Side-chain changes in a minibinder against ribonuclease P protein

The target was the protein component of ribonuclease P, the enzyme that matures the 5′ ends of transfer RNAs, from Planctomycetota. The site spanned helices, strands and loops, and combined nonpolar side chains with many lysines and arginines.

Target sequence: MNSNRFPKSARLLKSDEFDRVFRRRCVVSDDLLVLHAERGLAEETRMGLVVSRKCGNAVVRNRWKRILREAFRLVRSELPQGLDLVIVPRRNGKPGAIPSLVAAQSSLSELVKRAAKKLASASK

Starting 64-residue binder: GFEELRALYEKFPDDELAEHQFFFVEAAKEMLEDGDDTEDSQILWETYESMRNSLISWLKEKLQ

The binder's second helix lay across target F22, V27, H36 and V50 and reached the loops bearing R53 and R91. Its third helix ran along target S15, F18, D19 and F22. All structures and binding outcomes here were computed, not measured. Each variant was built from and compared with the best design so far, called the reference.

Against the reference, the Q21M/E26Q/S54Q variant lost on predicted affinity. Binder positions 21 and 54 both gave up hydrogen bonds to target R25, and neutralizing position 26 removed a salt bridge to target R91. Any of these polar losses could have contributed.

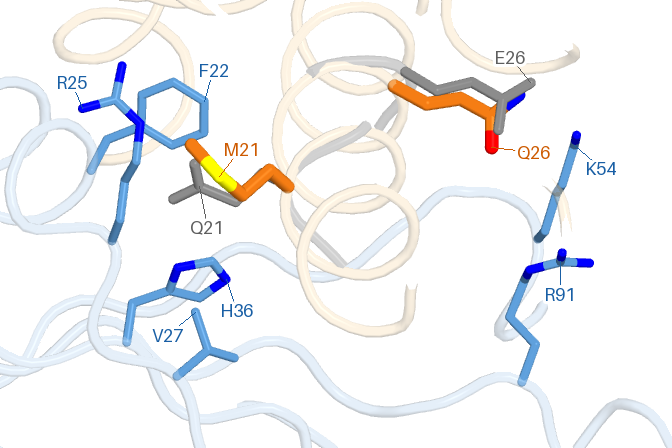
Q21M and E26Q are shown with old side chains in gray, new ones in orange, and target residues including F22, R25 and R91 in blue. In every panel, a dashed line is a polar contact in that particular model; only those that persist from model to model count as bonds in the text.

With F24M and E30Q, the modelled interaction was essentially undisturbed, and the reference was retained. Methionine kept the phenylalanine's contacts with target F22, H36 and V86 and exchanged V50 for V88, suggesting that a flexible nonpolar chain could substitute. Binder Q30 lost the bonds to target S52 and R91.

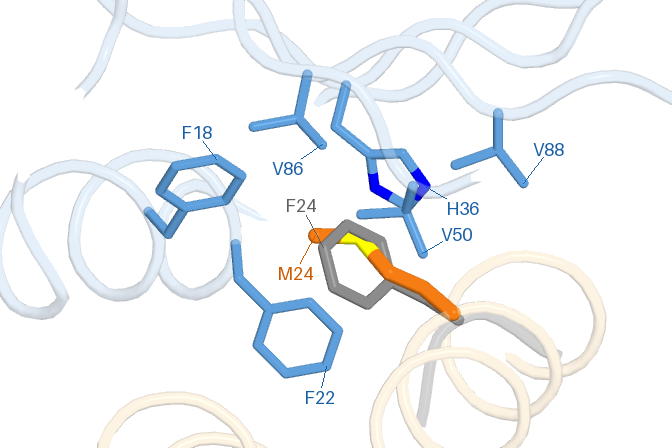
F24M is shown among target F22, H36, V50, V86 and V88.

The next changes were Q21N, D34Q and S54F. They hurt predicted binding severely, and no reliable complex emerged. The original residues had hydrogen-bonded to target R25 and paired with R53, but the damage could not be traced to one change.

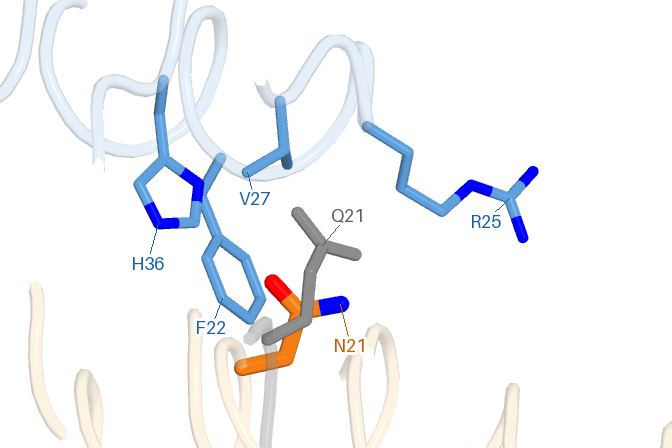
Q21N is shown near target F22, R25, V27 and H36.

Q21E, E26Q and A27E gave a far worse predicted binder. The new glutamates formed salt bridges with target R25 and R91, while binder position 26 lost its bridge and binder E30 its hydrogen bond to target S52. These exchanges did not explain so large a drop, although partly burying carboxylates can cost more than their pairing repays.

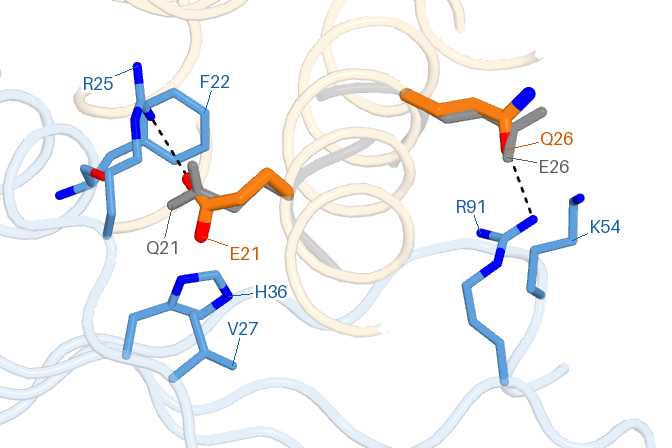
Q21E and E26Q are shown with target R25, H36, K54 and R91.

Against the reference, T38D with T47A was expected to win on binding, and both changes were carried forward. Binder loop position 38, previously without a steady partner, formed a salt bridge with target K65, and binder D36 gained one with target R61. Alanine at 47 preserved the contact with target S15. Charge pairing was a plausible cause, though neither change was tested alone.

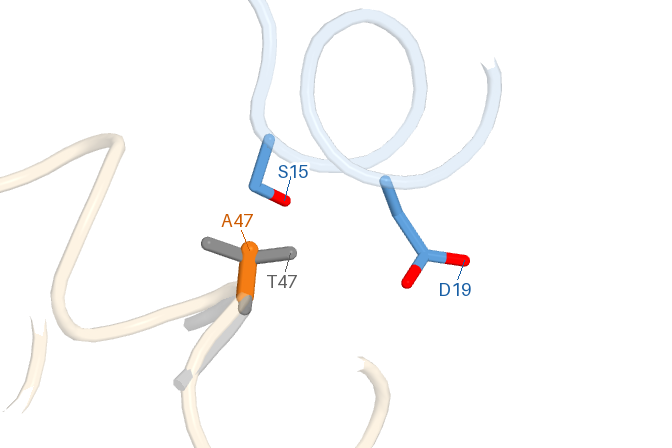
T47A is shown beside target S15 and D19.

L17A with E19L appeared to have no effect on computed binding and was not retained. Alanine still touched target V27 but no longer reached R25, while binder position 19 had no consistent partner before or after.

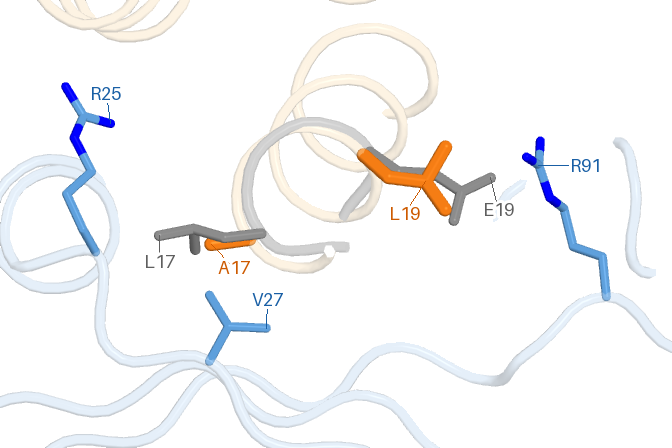
L17A and E19L are shown with target R25, V27 and R91.

The Q21K/M31Q/A47K variant lost heavily to the reference on predicted affinity. Binder K21 lacked the glutamine's hydrogen bond to target R25 and brought positive charge near it, a possible liability. Binder S50 also lost its bond to target D19. New links from binder Q31 to the target V51 backbone and from binder K47 to target D16 evidently did not compensate.

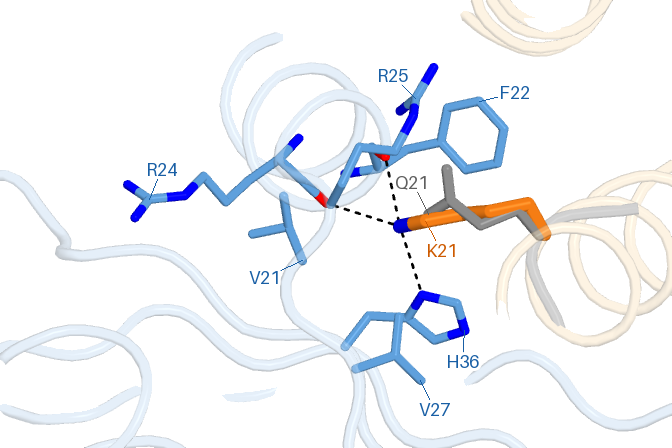
Q21K is shown among target F22, R24, R25 and H36.

After E30M and D40N, the predicted interaction was about as strong, and the reference stood. Methionine replaced salt bridges to target R53 and K54 with packing along S52, R53 and K54, while asparagine gave up bridges to target K65 and R69. These pairs seemed dispensable here, perhaps because new packing offset their loss.

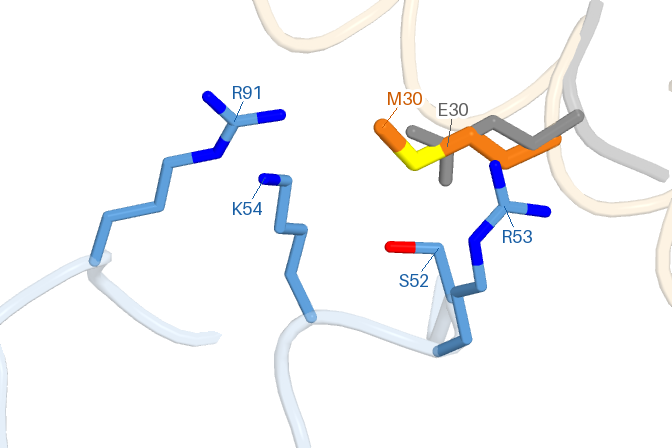
E30M is shown beside target S52, R53, K54 and R91.

Another variant combined D34Y and L55R. It greatly weakened modelled binding. Tyrosine still lay against target R53 but could not form the salt bridge. Arginine still touched target F22 but sat near the like charge of R25, and binder Q21 lost its hydrogen bonds to target R25 and H36. Both changes plausibly worsened the charge match.

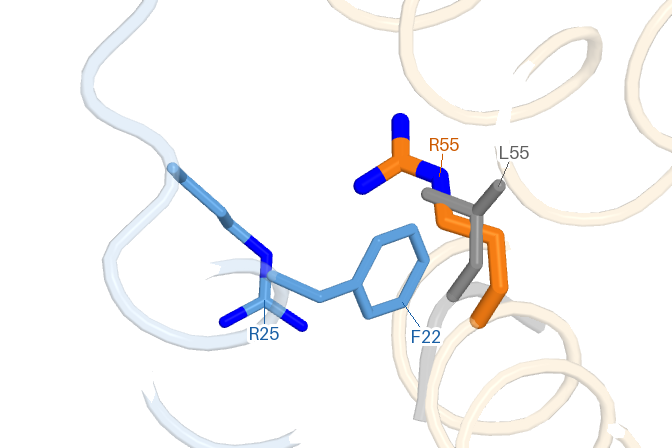
L55R is shown with target F22 and R25.

L17I and E39Q produced no appreciable change in predicted binding and were set aside. Like alanine earlier, isoleucine touched target V27 but not R25. Binder E39 had only grazed target R11 and L13, so it had little contact to lose.

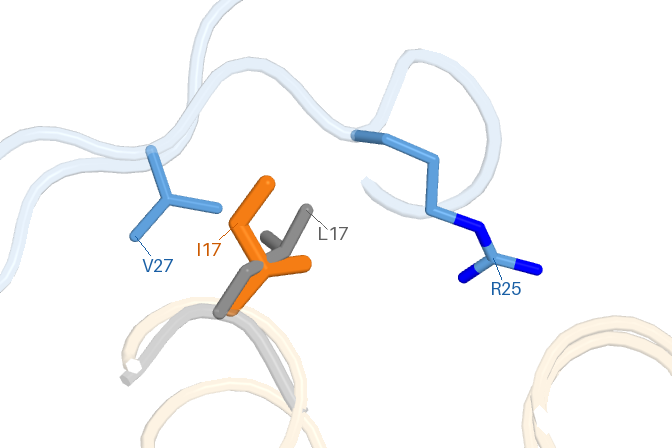
L17I is shown near target R25 and V27.

Against the reference, F23K/D36E/L55F was expected to tie on binding and was not adopted. Lysine still rested against target R91 despite their like charges, and glutamate lost the aspartate's bridge to target R61. Phenylalanine at 55 preserved nonpolar contact with target F22.

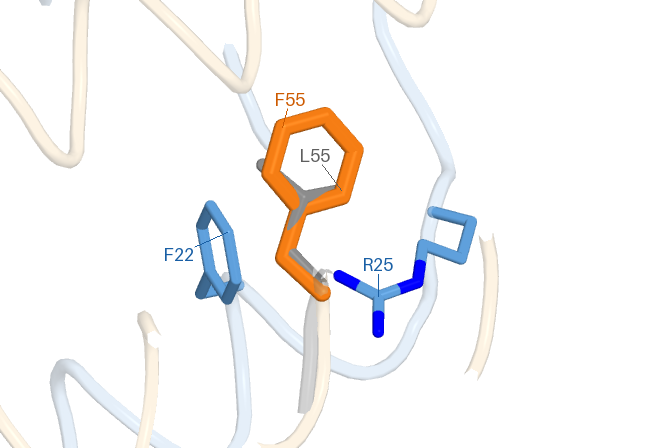
L55F is shown beside target F22 and R25.

M51R with S54L appeared to impair computed binding sharply. Arginine kept the methionine's contact with target F22 and formed a salt bridge with D19, but binder S50 lost its hydrogen bonds to target D19 and R23. Leucine gave up the serine's bonds to target R25. Disruption of this polar network may have outweighed the new pair.

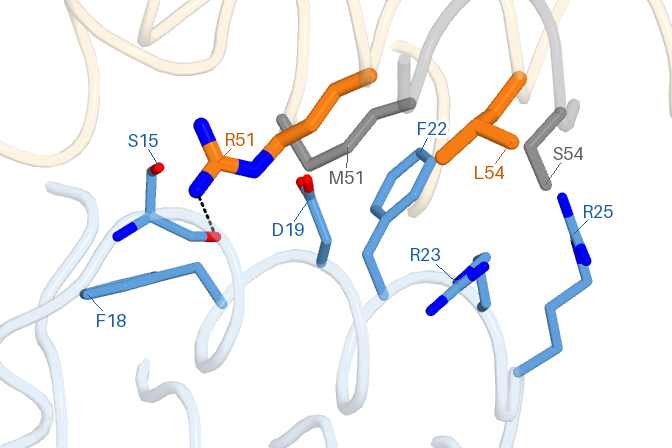
M51R and S54L are shown with target S15, D19, F22, R23 and R25.

The Q21L/I43A/W58F variant won on predicted affinity and became the reference. Leucine lay against target F22 and R25 without the glutamine's hydrogen bonds. Alanine kept contact with target K14, S15 and F18 but not L13, and phenylalanine replaced tryptophan against target R25. Binder M31 now reached target V50 and binder D38 paired with target R69, although the bridge to target R61 was lost. Smaller side chains may have let the helices settle differently, but no change could be credited alone.

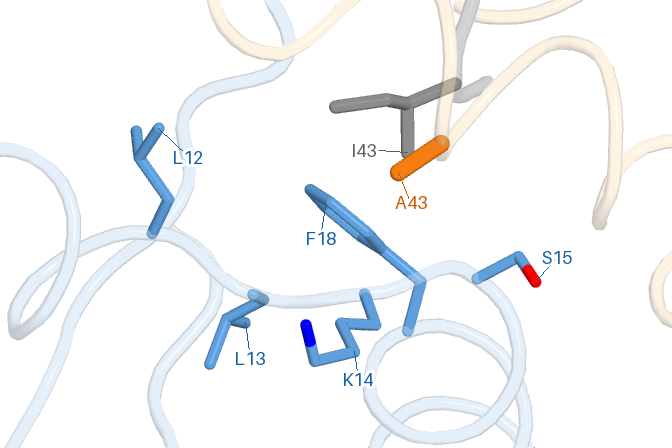
I43A is shown among target L13, K14, S15 and F18.

Owing to F24R and E39Q, the predicted interaction was badly undermined, and the binder could not be placed with confidence. Arginine put a charge where phenylalanine had nestled among target F22, H36, V50 and V86, making it the likelier cause. E39Q had been tolerated earlier, but binder E39 had since gained a bridge to target R69, so it could also have mattered.

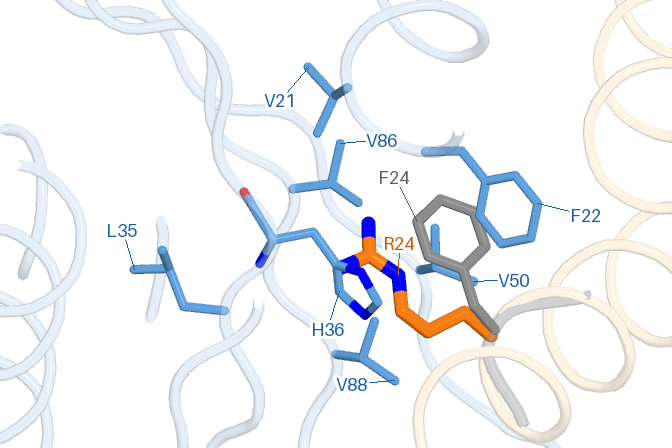
F24R, overlaid on the earlier design's pose, is shown with target F22, H36, V50 and V86.

H20S, F24K and A43S were examined next. They hurt predicted binding greatly, leaving no dependable binding mode. A positive charge at position 24 again seemed ill suited to the largely nonpolar patch. However, the serines also replaced residues that had touched target V27 and V34, and K14, S15 and F18.

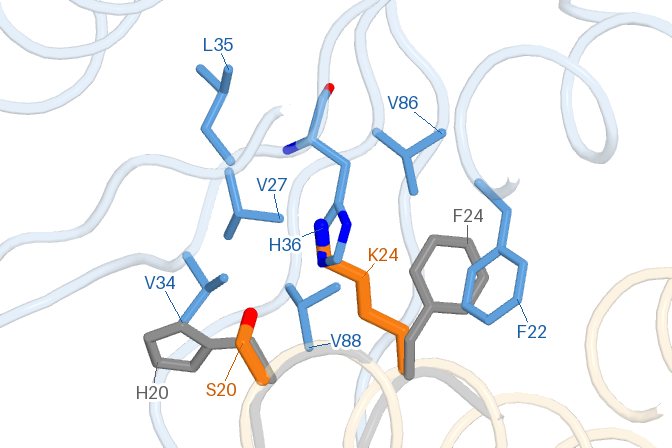
F24K and H20S, overlaid on the earlier design's pose, are shown with target F22, V27, V34, H36 and V86.

V25F with L55F made a much worse predicted binder. Position 25 lost its contact with target F22, whereas position 55 kept its own. Because L55F had been tolerated in an earlier background, excess bulk at 25 was the likelier problem, though the two rings may have been unfavorable together.

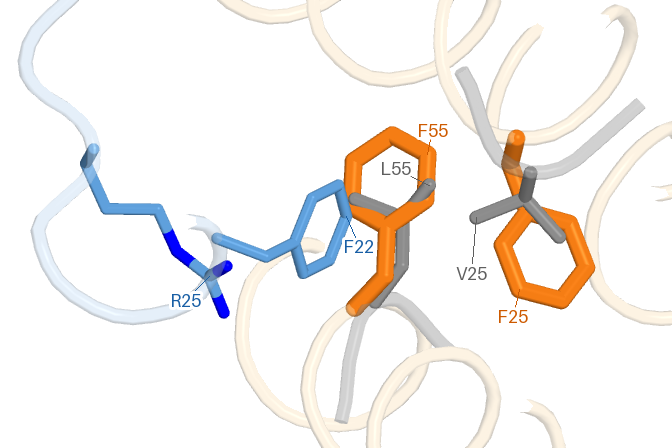
L55F and V25F are shown near target F22 and R25.

Against the reference, F23D with E39D was predicted to tie on binding and was not kept. Binder D23 replaced ring packing on target R91 with a salt bridge, while binder E26 switched from target R91 to K54, which lost its bridge to binder E30. The shorter binder D39 still touched target L12 but no longer paired with R69.

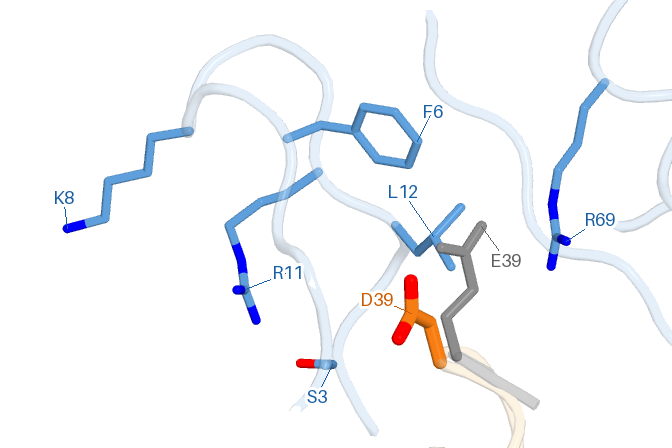
E39D is shown with target K8, R11, L12 and R69.

The best design overall carried Q21L, T38D, I43A, T47A and W58F. It was predicted to bind far better than the starting design, with a confidently modelled interface.

Final sequence: GFEELRALYEKFPDDELAEHLFFFVEAAKEMLEDGDDDEDSQALWEAYESMRNSLISFLKEKLQ

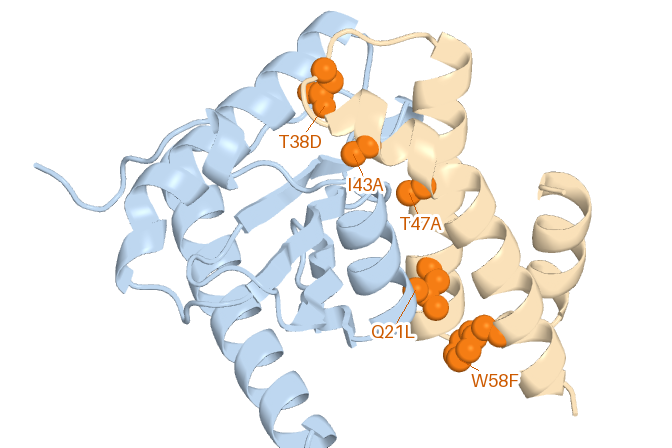
The final complex is shown with the target in pale blue, the binder in pale orange, and side chains that differ from the start as orange spheres.

Overall, the predictions favored a nonpolar core in which binder L21, F24, V25, M51 and L55 surrounded target F22, with binder M31 and L44 against target V50. Position 24 appeared to need a large nonpolar side chain, either phenylalanine or methionine, and position 25 a compact one. Alanine sufficed at 43 and 47, and phenylalanine at 58. Small polar residues suited positions 50 and 54, which hydrogen-bonded to target D19, R23 and R25.

Around this core, the predictions favored acidic residues, with binder D38, E39 and D40 facing target K65 or R69, binder D34 facing target R53, and binder E26 facing target R91. Not every salt bridge was needed, and adding one did not ensure a gain. Although changes were always tested in combination, the predictions argued against positive charge at binder positions 21, 24, 47, 51 and 55, added glutamates at 21 and 27, bulk at 25 and 54, and loss of the acid at 34.